Biochemist: The target is an SsgA family sporulation/cell division regulator from an unclassified Streptomyces.

Target sequence: MHGRLPGTPFPMDSSLTCPIASHLCVDALDLVIEAELSLTYTTKDPLSVTLTFPPPAAERAPTTWVFSRDLLAAGLRARTGEGDVVIRPNGPHRVLVTLTSPGGRVRGELEREQVEAFVRETYALLPVAEESAALGLDELVAALLSAP

Starting minibinder: MFRRFVDLGGYKFEVIRENGKLRIFRLNPRASIIFPRIAEDLRELGFKVEEKGKAFQVNSPSSKDSEIEIEI

Folding the sequences together gives this model.
């Protein structure tokens, strides 16, 4: 893990990508497969994480899902989410992620310690208190409230 | 009436100021990810904030419209 030196300016671009061991259940096919997913976080998009599935064939693009970092973190403790992404603990070693789209539903059992480590590293890289500054949200809110 | 379109790092939304209220509307699905944070920041400043529509949206092209309304 990389820590920042005291007094270091806020980093403009930093990112984390972690491989996540998983078992995917594809309901339409009644099939369970082992897959290595990845979770990605960047300080340029501090509120979100990206979950990437390997492509089904070499010439096809991988499938990605973007959702709240807070949703992922909360889902490690208790079932969290409404609608397209639901995340919950599934025993001491797995986290269940349910993804729903018009084309169907996919359930993934992700290695819990790997997801927990990823989430911890994202908060070490950019804590909640720094999210608004990284987005420029304070400046936006001030501009909205002081409009001529 | 005052209207502004905002692109904040890929979160796209429309802001309308009218009749003593500030209303913020989602223009792309990921904008809903930032809405709870905007609402919280405004509440910390003392504003009365209502969130209307779906509160949370993740990676769905068919997400419903979302809105924040603020008494100013």

Structural biologist: Every structure and outcome here is computed rather than measured, with each effect judged by comparing scores for predicted interfaces.

Biochemist: The first candidate is R4V. What does the binder's Arg4 touch?

Structural biologist: From the first strand, it only grazes the target's Ala143 and Leu144. The candidate scores level with the starting design, which remains the current lead. Valine makes no lasting contact, while binder Arg37 gains a salt bridge to target Asp70. There is probably little to lose at position 4 in this pose.

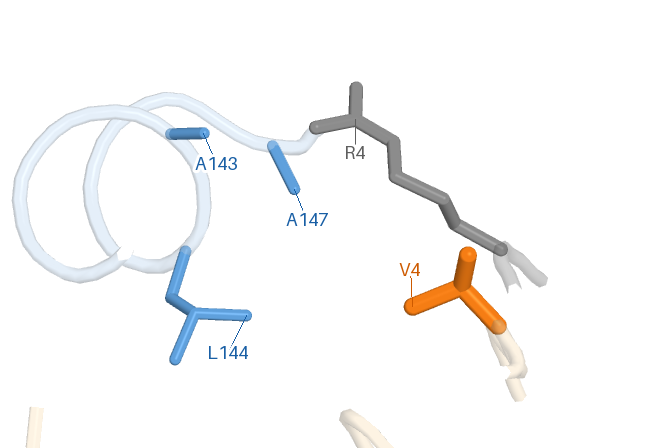
R4V beside target Ala143, Leu144 and Ala147, with the old side chain gray, the new one orange and target residues blue. The close-ups each come from a single predicted structure, whose polar contacts are dashed; only those that persist from model to model count as bonds in the text.

Biochemist: What about I34W together with N59H?

Structural biologist: Ile34, in the binder's helix, rests against target Leu47 and Leu135. Asn59, in a binder loop, hydrogen-bonds to the backbone of target Thr64 and leans on Trp65. The pair scores below the current lead and is dropped. The prediction cannot place this binder reliably, so its new contacts are unknown. Tryptophan may be too bulky for the site, but the two effects cannot be separated.

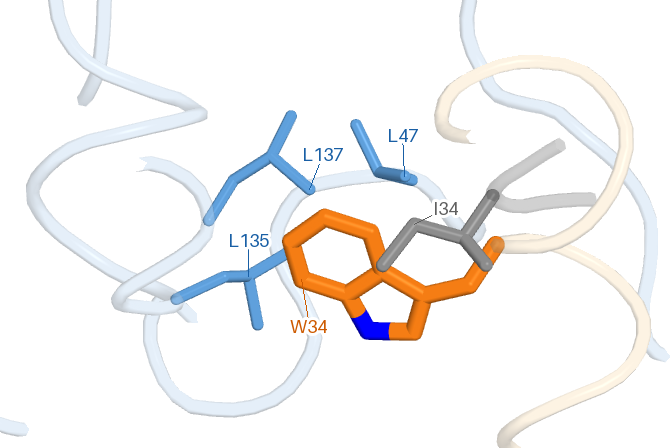
I34W with target Leu47, Leu135 and Leu137.

Biochemist: How do G9R and D41K fare together?

Structural biologist: The binder's loop residue Gly9 has no stable contact. Its helical Asp41 hydrogen-bonds to target Ser132 but sits near another negative charge, target Asp138. This candidate is far superior by the score and becomes the current lead.

Lys41 forms a salt bridge with target Asp138 and packs against Val141, while Arg9 hydrogen-bonds to the backbone of target Leu135. The binder's strands also gain contacts with target Leu144, Ala147 and Pro148. Turning repulsion into attraction is a plausible reason, although either substitution could supply the gain.

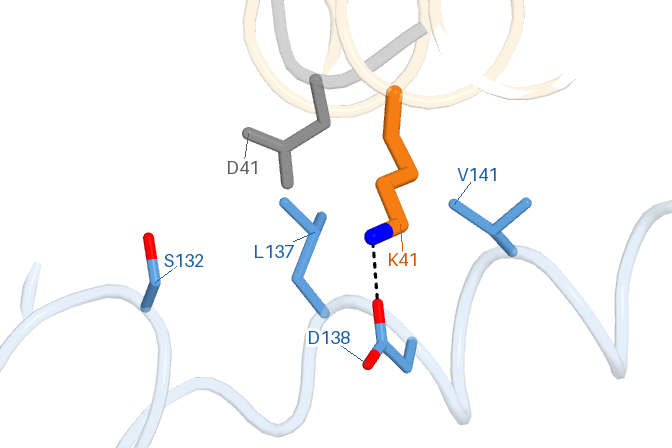
D41K with target Ser132, Leu137, Asp138 and Val141.

Biochemist: With those carried forward, what does V15I do?

Structural biologist: Val15, on the binder's second strand, lies against target Ala147. The score hardly moves, so valine stays. Isoleucine meets target Leu144 instead, and binder Ile34 picks up target Leu140. This looks like an even trade of hydrophobic contacts.

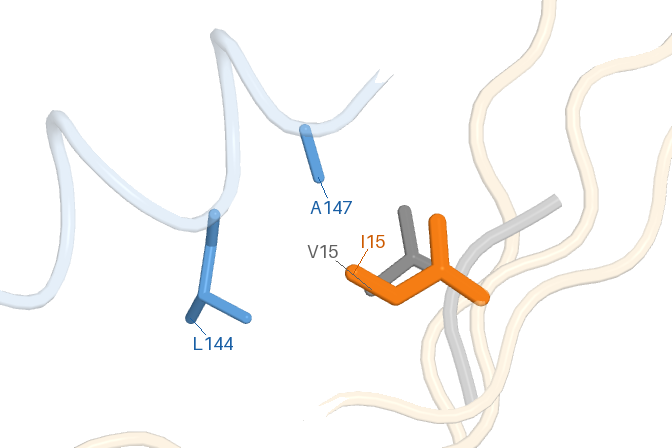
V15I with target Leu144 and Ala147.

Biochemist: And R30Y, in the binder's helix?

Structural biologist: Arg30 lies against target Asp45 and forms a salt bridge with it. The candidate roughly ties with the current lead and is not kept. Tyrosine settles on target Val66, and the binder's strands gain some contacts and lose others along the target's C-terminal end. The new packing may offset the missing charge pair.

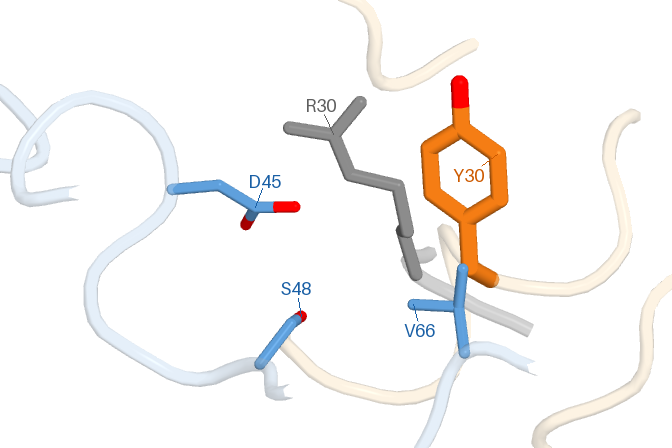
R30Y with target Asp45, Ser48 and Val66.

Biochemist: L22S puts a small polar residue on the binder's third strand. What follows?

Structural biologist: Leu22 touches target Leu145. The score is essentially unchanged, and the current lead stands. Serine has no persistent partner, but binder Val6 and Phe25 now reach target Leu144, while binder Leu8 and Tyr11 lose some packing. The surrounding hydrophobic residues seem able to rearrange and compensate.

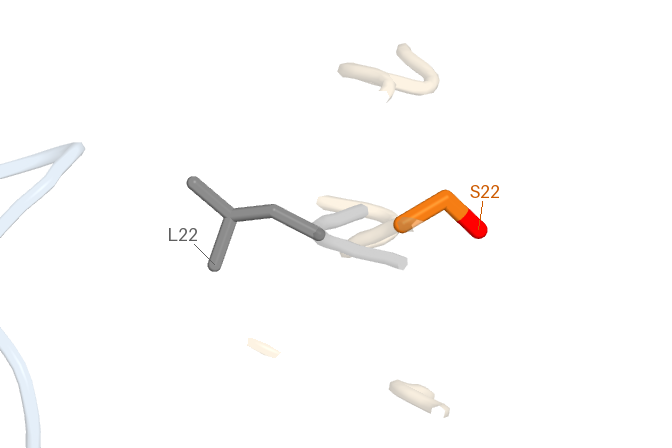
L22S, with the old binder laid onto the new pose and no target residue near enough to draw.

Biochemist: What happens with R9F plus R37V?

Structural biologist: The binder's Arg9 bonds to the backbone of target Leu135. Its helical Arg37 lies across target Leu47 and Leu137 and forms a salt bridge with Glu131. By the score the pair is inferior, so both arginines stay. Phe9 merely brushes target Gly3, and Val37 keeps only target Leu137. Losing the arginines' reach and polar contacts probably matters, though the share of each is unclear.

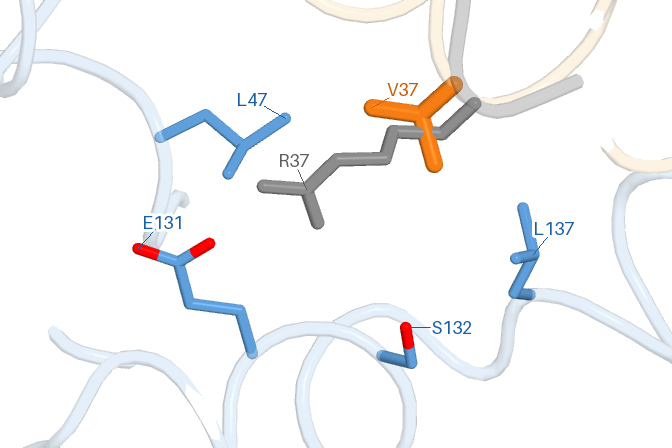
R37V with target Leu47, Glu131, Ser132 and Leu137.

Biochemist: Y11F removes a hydroxyl from the binder's second strand. What is it doing there?

Structural biologist: Tyr11 hydrogen-bonds to target Asp45 and also packs against Leu140. The candidate scores on a par with the current lead, which is retained. Phenylalanine only skims target Asp45 and Leu135, while binder Ile34 gains target Leu137. The hydrogen bond appears dispensable here.

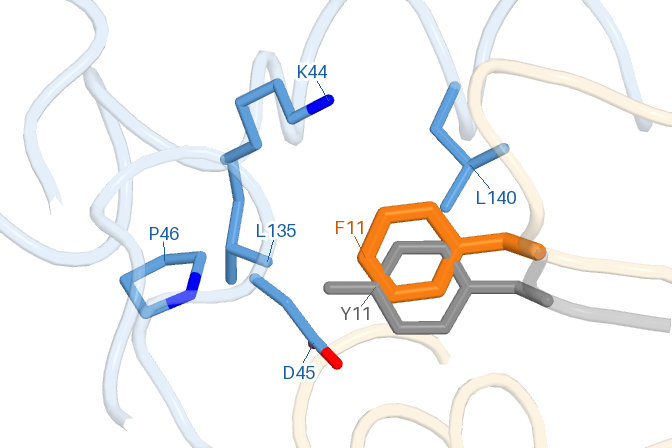
Y11F with target Lys44, Asp45, Pro46, Leu135 and Leu140.

Biochemist: Suppose Y11F comes with R30P?

Structural biologist: Binder Tyr11 and Arg30 both engage target Asp45, by a hydrogen bond and a salt bridge respectively. There is no real difference in score, and neither substitution is adopted. Phe11 nestles against target Leu135 and Leu140, and Pro30 against Val66. Binder Arg4 gains hydrogen bonds to the target's backbone, while binder Arg9 loses its bond to target Leu135. The polar links to Asp45 seem replaceable by other contacts.

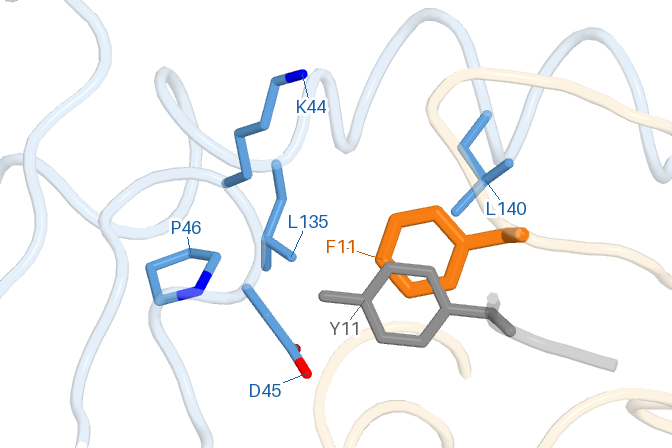
Y11F in the paired candidate, with target Lys44, Asp45, Pro46, Leu135 and Leu140.

Biochemist: How about L8Y, on the binder's first strand?

Structural biologist: Leu8 sits against target Leu140, Ala143 and Leu144. This candidate scores above the current lead and takes its place. Tyrosine packs against target Glu139 and Leu140 and hydrogen-bonds to the backbone of Leu135 and Gly136. Binder Arg4 also bonds to the backbone of target Ala143, Leu144 and Ser146, although some packing is lost elsewhere. Tyrosine probably suits this spot because its ring covers hydrophobic surface while its hydroxyl reaches exposed backbone.

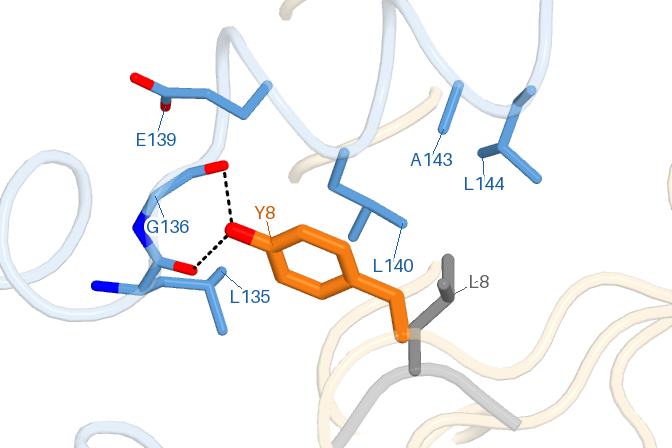
L8Y with target Leu135, Gly136, Glu139, Leu140, Ala143 and Leu144.

Biochemist: With Tyr8 now in the binder, what does N59L do?

Structural biologist: In this design, the binder's Asn59 is only in glancing contact with target Thr64 and Trp65. The score holds steady, and asparagine stays. Leucine finds no lasting partner, suggesting that this loop position now contributes little.

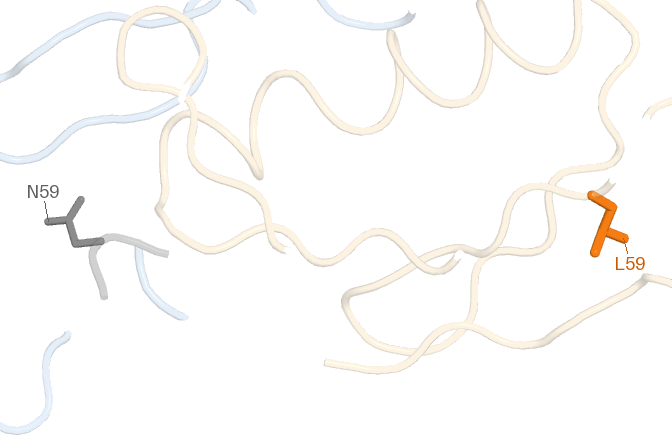
N59L, with the old binder laid onto the new pose and no target residue near enough to draw.

Biochemist: What about I33L and R37Y, both in the binder's helix?

Structural biologist: Ile33 fits against target Leu47, Val66, Phe67 and Ser68, and Arg37 still spans Leu47 and Leu137 while pairing with Glu131. The candidate scores far below the current lead and is set aside. Leu33 retains only target Ser68. Tyr37 preserves the arginine's packing, but a hydrogen bond replaces the salt bridge to Glu131. A poorer fit at position 33 and the lost charge at 37 could both contribute.

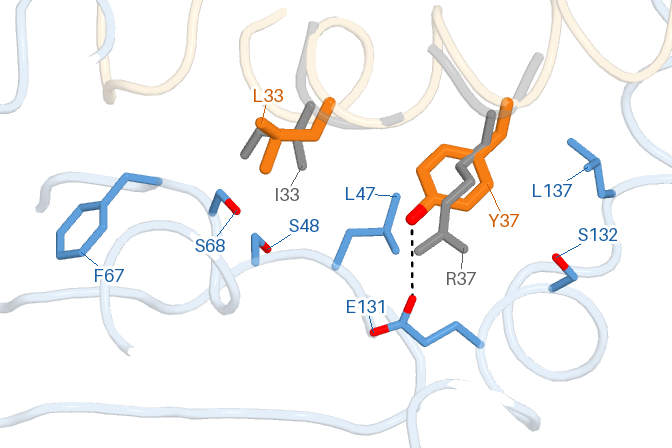
I33L and R37Y with target Leu47, Ser48, Phe67, Ser68, Glu131, Ser132 and Leu137.

Biochemist: And L45F, farther along that helix?

Structural biologist: The binder's Leu45 just reaches target Val141. Phenylalanine is inferior by the score, so leucine remains. The ring does pack against Val141, so the contacts do not explain the result.

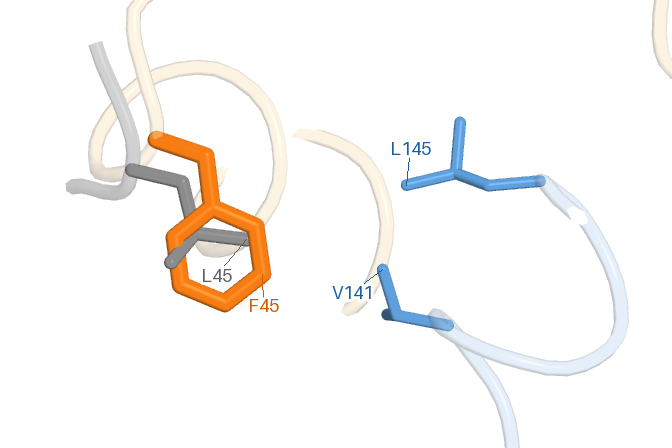
L45F with target Val141 and Leu145.

Biochemist: How does I33W with N59Y compare?

Structural biologist: Binder Ile33 covers target Leu47 and the stretch from Val66 to Ser68, while binder Asn59 grazes target Thr64 and Trp65. The pair scores below the current lead and is not carried forward. Trp33 keeps that stretch but trades Leu47 for target Ser48, and Tyr59 makes no stable contact. Binder Tyr11 and Arg30 also lose their packing against target Asp45. The large indole may displace its neighbors, though its effect is not isolated.

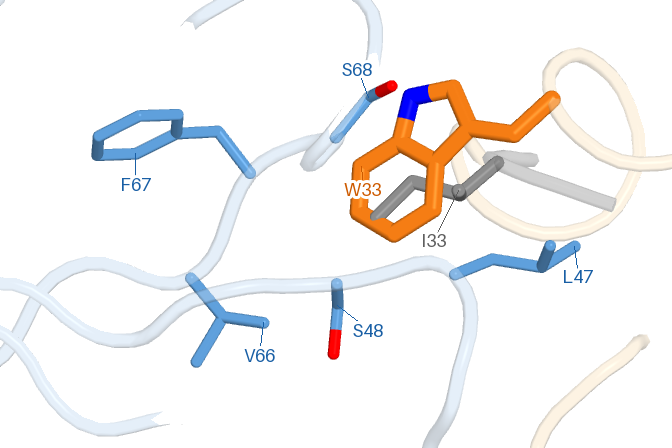
I33W with target Leu47, Ser48, Val66, Phe67 and Ser68.

Biochemist: What comes of R9H with N59G?

Structural biologist: Binder Arg9 now hydrogen-bonds to the backbone of target Lys44, Ala134 and Leu135 and packs against Leu135, whereas binder Asn59 only skims target Thr64 and Trp65. By the score this candidate is inferior, and the current lead stands. His9 holds no contact, Gly59 brushes Trp65, and binder Tyr11 loses packing against target Asp45. Histidine is probably too short to replace arginine, although a more flexible loop at Gly59 could also count.

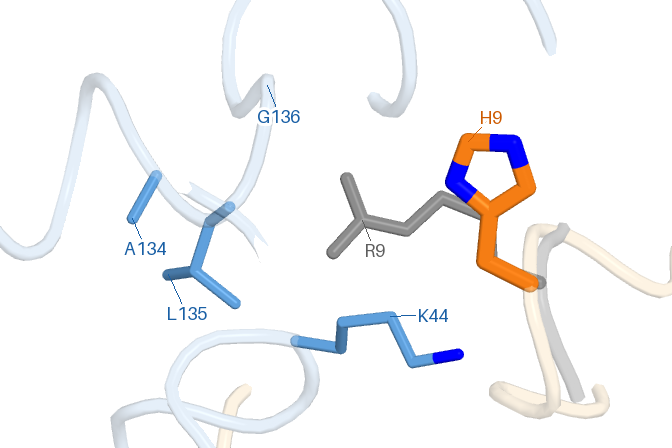
R9H with target Lys44, Ala134, Leu135 and Gly136.

Biochemist: And Y11L with Q57Y?

Structural biologist: Binder Tyr11 hydrogen-bonds to target Asp45 and rests against both it and Leu135. Gln57, in a binder loop, lightly touches target Asp84. The candidate scores below the current lead, so neither substitution is kept. Leu11 only grazes target Leu135 and Leu140, and Tyr57 sits loosely by target Val66, Phe67, Asp84 and Val85. Since phenylalanine is tolerated at position 11 in an earlier lead, the missing ring may be the cost, but Q57Y cannot be excluded.

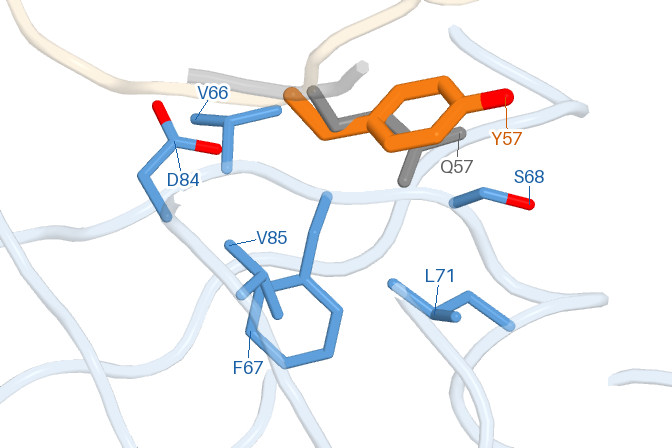
Q57Y with target Val66, Phe67, Ser68, Leu71, Asp84 and Val85.

Biochemist: Which design comes out best overall?

Structural biologist: The one carrying G9R, D41K and L8Y. It scores far above the start, and its interface is predicted with confidence.

Its sequence is: MFRRFVDYRGYKFEVIRENGKLRIFRLNPRASIIFPRIAEKLRELGFKVEEKGKAFQVNSPSSKDSEIEIEI

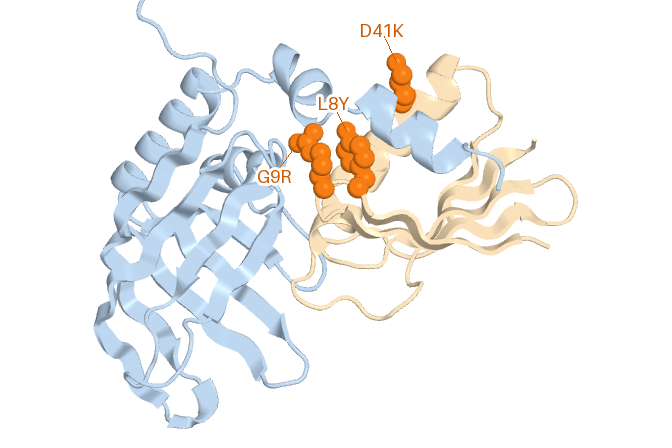
The whole final complex, with the target pale blue, the binder pale orange and the side chains changed by L8Y, G9R and D41K as orange spheres.

Biochemist: So what does this target want from a binder?

Structural biologist: The predictions favor hydrophobic cover for two target patches. Binder Ile33 and Ile34 cover the region around target Leu47, with Ile33 extending to Val66 through Ser68. Binder Val6, Phe13, Ile24, Ile38, Leu42 and Phe47 meet the target's helical face of Leu140, Val141, Leu144 and Leu145.

Around those patches, they favor positive side chains at binder positions 37 and 41, facing target Glu131 and Asp138. They also favor tyrosine at 8 and arginine at 9 to reach the backbone around target Leu135, and probably an aromatic ring at 11. Binder positions 4, 15, 22, 30 and 59 each tolerate at least one substitution.

The predictions argue against phenylalanine at binder position 45. Less certainly, because these changes come in pairs, they also argue against an acid at 41, replacing the arginine at 9 or 37, leucine at 11 or 33, and tryptophan at 33 or 34.